Q: A tryptophan sits in a loop of bleomycin resistance protein, at the site facing this 82-residue minibinder.

The target is: MTDHAAPNLPSRDLDVTVAFYAAFGFEVAYRDDGWLVMHRGGLRLEFFAFPDLVPEHSSFMCSVRVDDVDELYGRIRQTGVVESDAGFPRLHPVRRQPWGQRAGFLIDPDGTQLNLIENVS

The starting binder is: SGKYKGLNAEERMKALNEVLALLREVKENFDEKSDEEVEAAIEEGDDLLEEMEAESEAEFEAALKIVHLILNLRHRLKERRR

How do they meet?

A: All structures and outcomes here are computed predictions, not measurements. That tryptophan, target Trp99, lies against binder Leu49 from helix 2 and Phe60, Ala63 and Val67 from helix 3. Helix 3 continues across the target's strands to the loops around its Phe88 and Ser58.

Q: What's the binding verdict on histidine in place of Phe60 with alanine in place of Leu71?

A: Unfavorable: much weaker predicted binding. Phe60 rests on target Trp99 and Gln101, while Leu71 touches target His92 and Phe105 and bonds to Arg90 through its backbone. The mutant cannot be placed reliably. Lost hydrophobic packing is plausible, at either position.

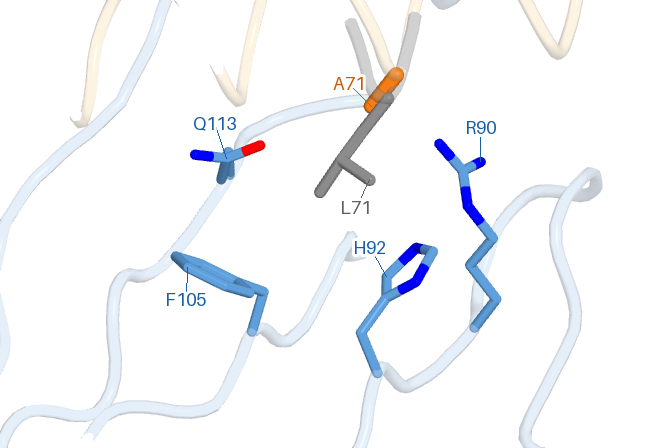
Alanine (orange) in place of Leu71 (gray), with target Arg90, His92 and Phe105 in blue. Each close-up shows one of several predicted models, with close polar atoms joined by dashes; a bond that most other predictions lack is treated as absent in the text.

Q: Is isoleucine in place of Leu71 a help, a hindrance, or neither?

A: A predicted hindrance. Isoleucine keeps target His92 and Phe105 and adds Ile107, but the backbone hydrogen bond to Arg90 disappears. Branching next to the backbone may suit this helical position poorly.

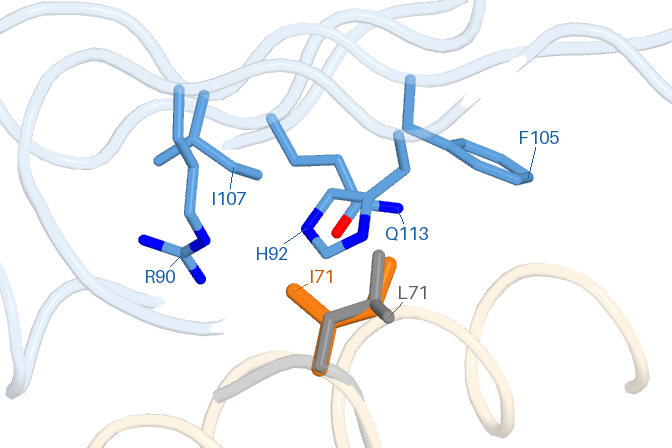
Isoleucine in place of Leu71, with target Arg90, His92, Phe105 and Ile107.

Q: If we put leucine in place of Lys27 and isoleucine in place of Glu57, do we lose affinity?

A: Yes, predicted affinity falls sharply, and no dependable complex emerges. Lys27, in helix 1, donates a hydrogen bond to the backbone of target Ser58, which leucine's side chain cannot do. Binder Glu57, in helix 3, has no lasting contact, but its replacement may still contribute.

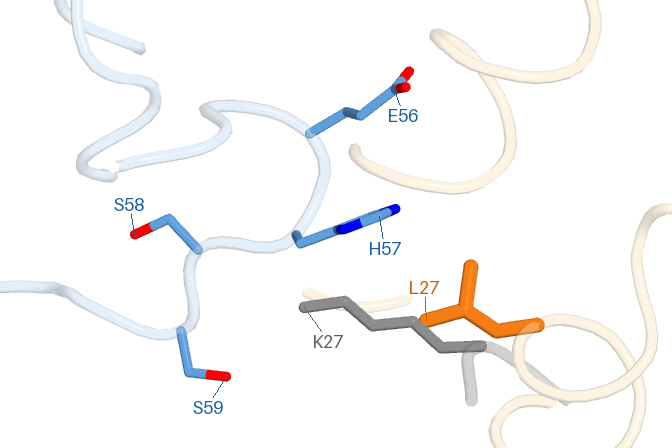
Leucine in place of Lys27, with target Ser58 and Ser59.

Q: Is phenylalanine in place of Leu71, with glutamate in place of Arg76, likely to hurt the interaction?

A: Yes, it is expected to hurt. The ring keeps leucine's contacts and adds target Gln113. However, Arg76 leans on target Glu56, whereas glutamate only grazes it, and binder Asn72 loses its bond to that residue's backbone as Lys27 gains one. Charge repulsion is a possible cause.

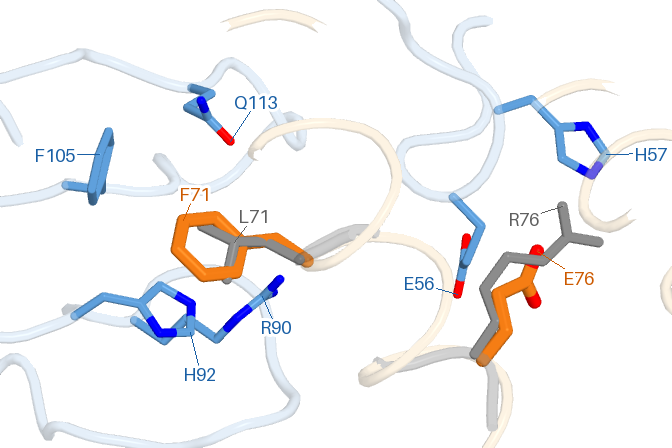
Phenylalanine in place of Leu71 and glutamate in place of Arg76, with target Glu56, His92 and Gln113.

Q: How does aspartate in place of His75 affect recognition of the target?

A: Predicted recognition improves, making this the running best. Histidine, late in helix 3, touches target Glu56, Ala86 and Phe88, hydrogen-bonding to Glu56 and the Gly87 backbone. Aspartate keeps Phe88 and forms a salt bridge with target Arg90, which probably drives the gain. Binder Lys27, Asn72 and Arg76 also gain hydrogen bonds, though Leu71 lets go of target Arg90 and Phe105.

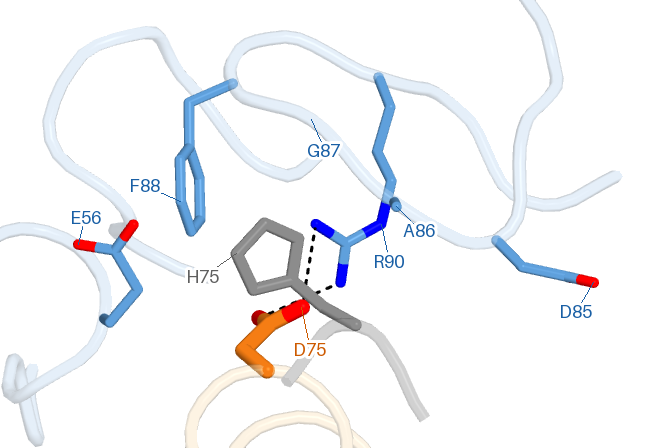
Aspartate in place of His75, with target Glu56, Phe88 and Arg90.

Q: Would arginine in place of Leu64 improve on the running best?

A: No, a large predicted setback, with no trustworthy placement. Leu64 lies against Phe105, Asn115 and Ile117 on the target's strands, a largely nonpolar patch that probably accommodates a long, charged side chain badly.

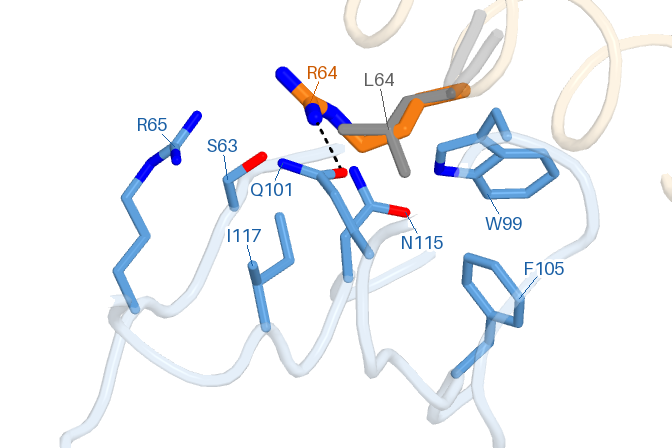
Arginine in place of Leu64, with target Phe105, Asn115 and Ile117.

Q: What's the verdict on glutamine in place of Phe60 with histidine in place of Arg76?

A: Unfavorable: weaker modelled binding. Glutamine keeps target Gln101 and also touches Trp99. Histidine preserves the hydrogen bond to target His57 but leaves Glu56. Losing either the aromatic ring or the positive charge could be responsible.

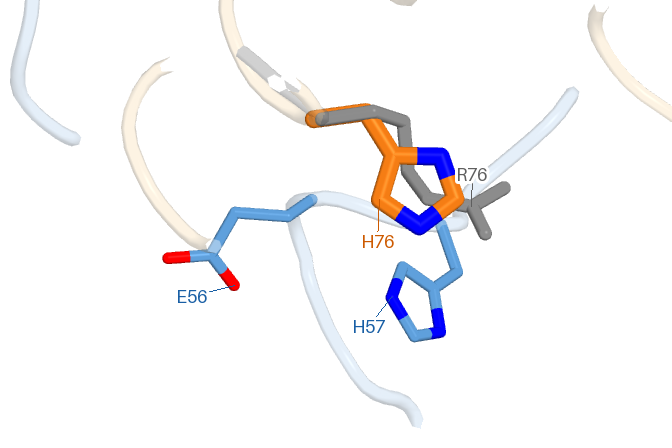
Histidine in place of Arg76, with target Glu56 and His57.

Q: Does asparagine in place of His68 help or hinder?

A: Neither, really, in the predictions. Midway along helix 3, histidine touches target Ser59, Phe60, Met61 and Gln113. Asparagine keeps Met61 and Gln113 and hydrogen-bonds to the latter, perhaps offsetting the lost packing. His68 stays.

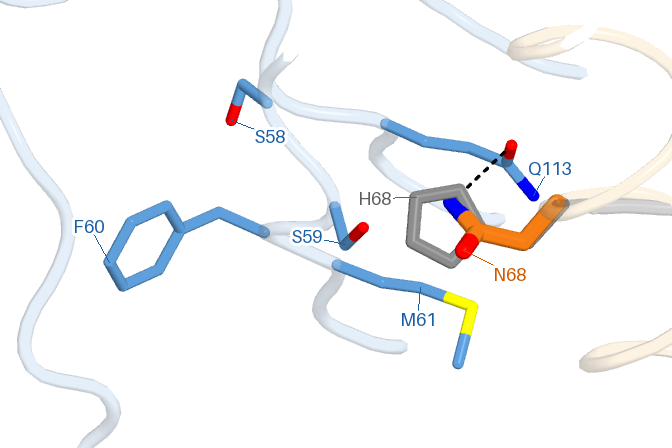
Asparagine in place of His68, with target Ser59, Met61 and Gln113.

Q: With lysine in place of Glu53, do we lose affinity?

A: No, we gain predicted affinity, and this mutant becomes the running best. In the loop before helix 3, glutamate only brushes target Trp99. Lysine hydrogen-bonds to the backbone of target Pro98, and binder Glu50 settles against that proline. An amine can donate to a backbone carbonyl where a carboxylate cannot, which may explain the benefit.

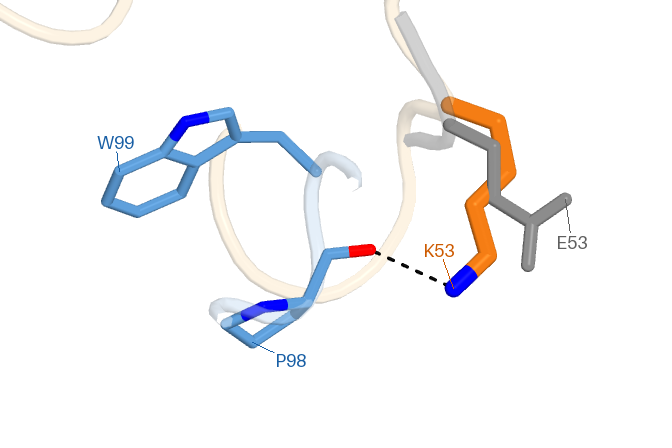
Lysine in place of Glu53, with target Pro98 and Trp99.

Q: Is isoleucine in place of Leu71, with lysine in place of Glu79, likely to hurt?

A: Yes, badly, by prediction, leaving no credible bound arrangement. Leu71 touches target His92, while Glu79, late in helix 3, hydrogen-bonds to target His57 beside the like-charged Glu56. Isoleucine is unfavorable alone in the starting binder, but lysine's share here is unknown.

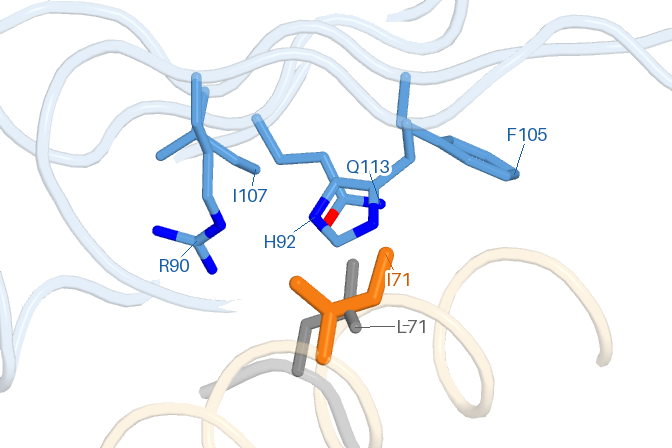
Isoleucine in place of Leu71, with target His92 and Phe105.

Q: What does histidine in place of Asp75 do to recognition?

A: Modelled recognition suffers. Histidine recovers its earlier contacts, including target Glu56 and Gly87, but gives up the Arg90 salt bridge. Binder Lys53 and Ala54 also lose their bonds to the target's tryptophan loop. The charge pair appears worth more than histidine's broader contact.

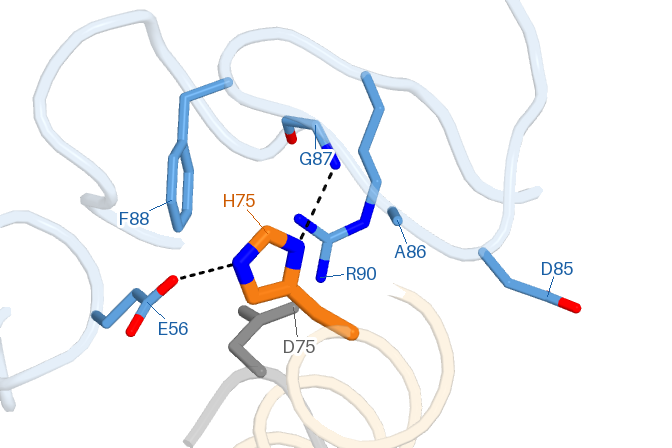
Histidine in place of Asp75, with target Glu56, Gly87 and Arg90.

Q: Would phenylalanine in place of Leu71, alone, improve on the running best?

A: No, it's predicted to be a lateral change, so leucine stays. Leucine touches target His92, and the ring adds Phe105 and Gln113, yet the extra contact brings no clear benefit.

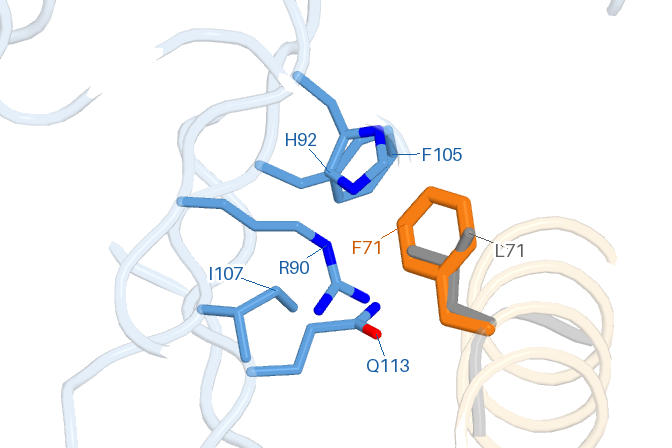
Phenylalanine in place of Leu71, with target His92, Phe105 and Gln113.

Q: What's the verdict on isoleucine in place of Asp75 with phenylalanine in place of Glu79?

A: Unfavorable: far weaker computed binding, without a reliable fit. These nonpolar side chains can reproduce neither Asp75's salt bridge to target Arg90 nor Glu79's hydrogen bond to target His57. Their separate effects are unresolved.

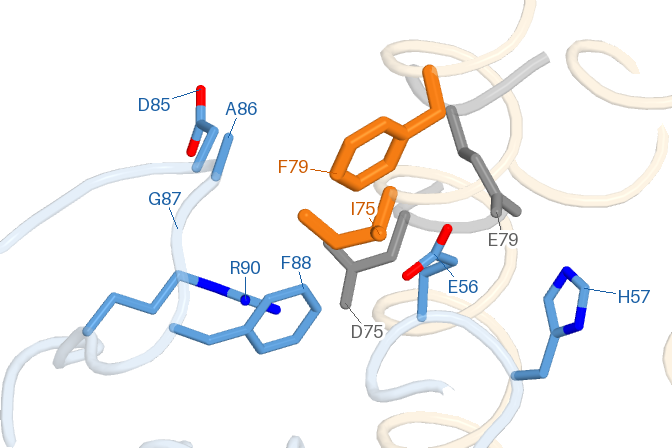
Isoleucine in place of Asp75 and phenylalanine in place of Glu79, with target His57, Phe88 and Arg90.

Q: Is aspartate in place of Glu61, with phenylalanine in place of Leu71, a help or a hindrance?

A: A predicted help, and both join the running best. Early in helix 3, the shorter acid keeps the salt bridge to target Arg65. The ring again adds target Phe105 and Gln113, while binder Leu64 loses target Ile117. Since phenylalanine alone is neutral, Asp61 seems to matter, by itself or in combination, though the contacts don't show why.

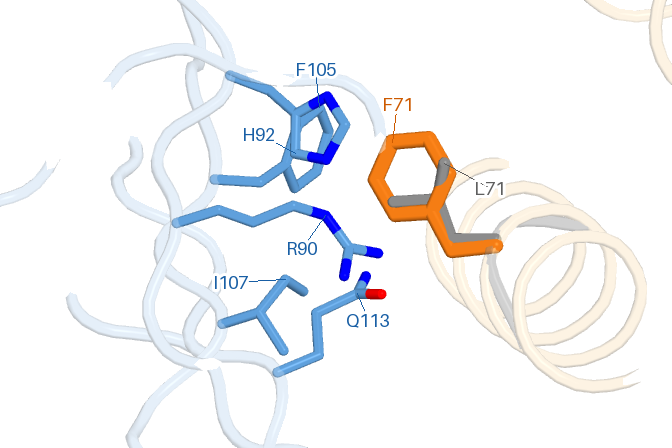
Phenylalanine in place of Leu71, with target His92, Phe105 and Gln113.

Q: If we put alanine in place of Val26, do we lose affinity?

A: No, predicted affinity is kept. Neither residue makes lasting contact with the target from this helix 1 position, and valine stays.

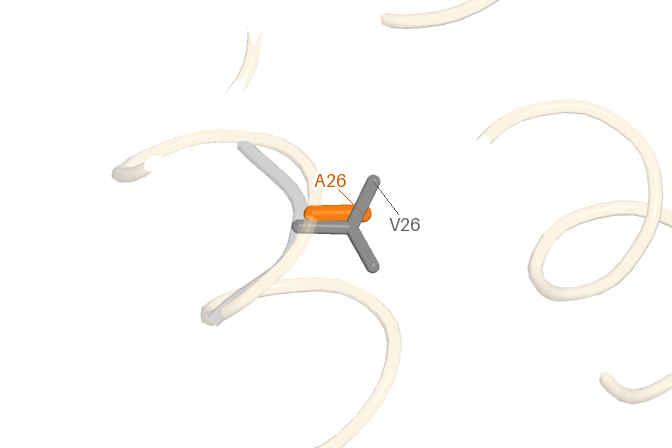
Alanine in place of Val26, with no target residue near enough to draw.

Q: Is lysine in place of Asn72, with glutamine in place of Arg82, likely to hurt?

A: No, the modelled interaction stays about the same, and neither is carried forward. Asn72 hydrogen-bonds to the target backbone at Glu56 and Ser58; lysine does so at Pro55, Ser58 and Gly111. At the binder's tail, glutamine forfeits a salt bridge to target Glu56. The effects may cancel, or both be small.

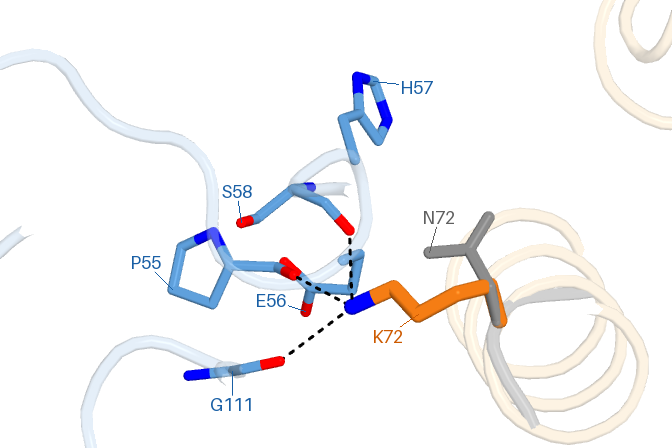
Lysine in place of Asn72, with target Pro55, Ser58 and Gly111.

Q: How does valine in place of Glu79 affect recognition?

A: Predicted recognition looks essentially the same, so glutamate stays. Valine still touches target Glu56, without the like charge. That relief may be offset by losing the hydrogen bonds from binder Glu79 and Arg76 to target His57, along with Arg82's salt bridge.

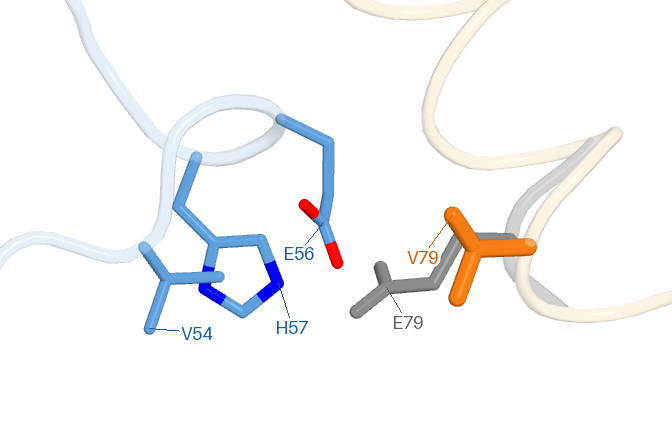
Valine in place of Glu79, with target Glu56 and His57.

Q: Would asparagine in place of Asp75 improve on the running best?

A: No, a large predicted setback. Asparagine touches target Ala86 and Phe88 and bonds to the Gly87 backbone, but the Arg90 salt bridge is gone, and binder Phe71, Asn72 and Arg76 shed contacts. With size nearly unchanged, charge is the likely difference.

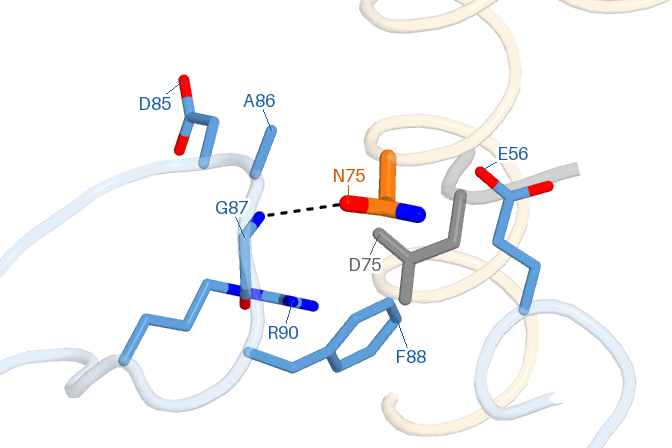
Asparagine in place of Asp75, with target Ala86, Gly87, Phe88 and Arg90.

Q: What's the verdict on aspartate in place of Asn72?

A: Unfavorable: weaker predicted binding. Asparagine's hydrogen bonds to the backbone of target Glu56 and Ser58 give way to glancing contact, and binder Phe60 slips off target Trp99. This spot seems to need a donor, which asparagine and lysine offer and aspartate lacks.

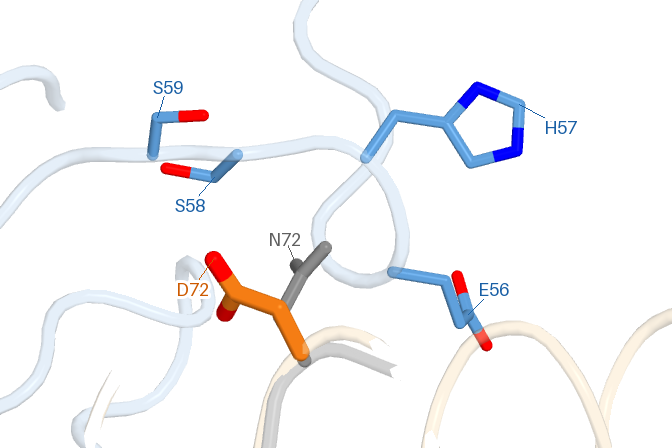
Aspartate in place of Asn72, with target Glu56, Ser58 and Ser59.

Q: Which design comes out best overall?

A: The one carrying Lys53, Asp61, Phe71 and Asp75, predicted to bind far better than the start, in a confidently modelled complex.

Its sequence is: SGKYKGLNAEERMKALNEVLALLREVKENFDEKSDEEVEAAIEEGDDLLEEMKAESEAEFDAALKIVHLIFNLRDRLKERRR

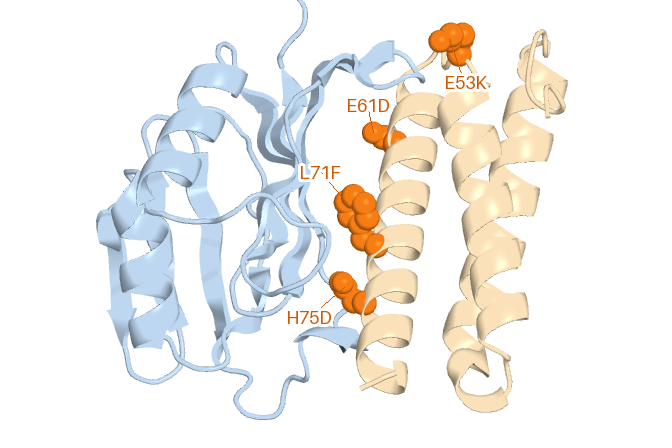
The whole final complex, with the target pale blue, the binder pale orange and the substituted side chains as orange spheres.

Q: What does this target want from a binder?

A: The predictions favor a helix with a nonpolar face and well-placed acids. The clearest preference is aspartate at binder position 75, facing target Arg90. Leucine at 64 suits the patch around target Phe105, while binder Leu49, Phe60, Ala63 and Val67 surround target Trp99. Aspartate at 61, facing target Arg65, is favored together with phenylalanine at 71.

Around that face, they favor hydrogen-bond donors aimed at the target's backbone: lysine at 53 and asparagine, or possibly lysine, at 72. Binder Lys27 and Arg76 look worth keeping, though that evidence comes from paired substitutions. Positions 26, 68 and 79 tolerate some change.

They argue against removing the charge at 75, placing arginine at 64 or isoleucine at 71, and putting an acid at 72 or, less certainly, at 76, beside target Glu56.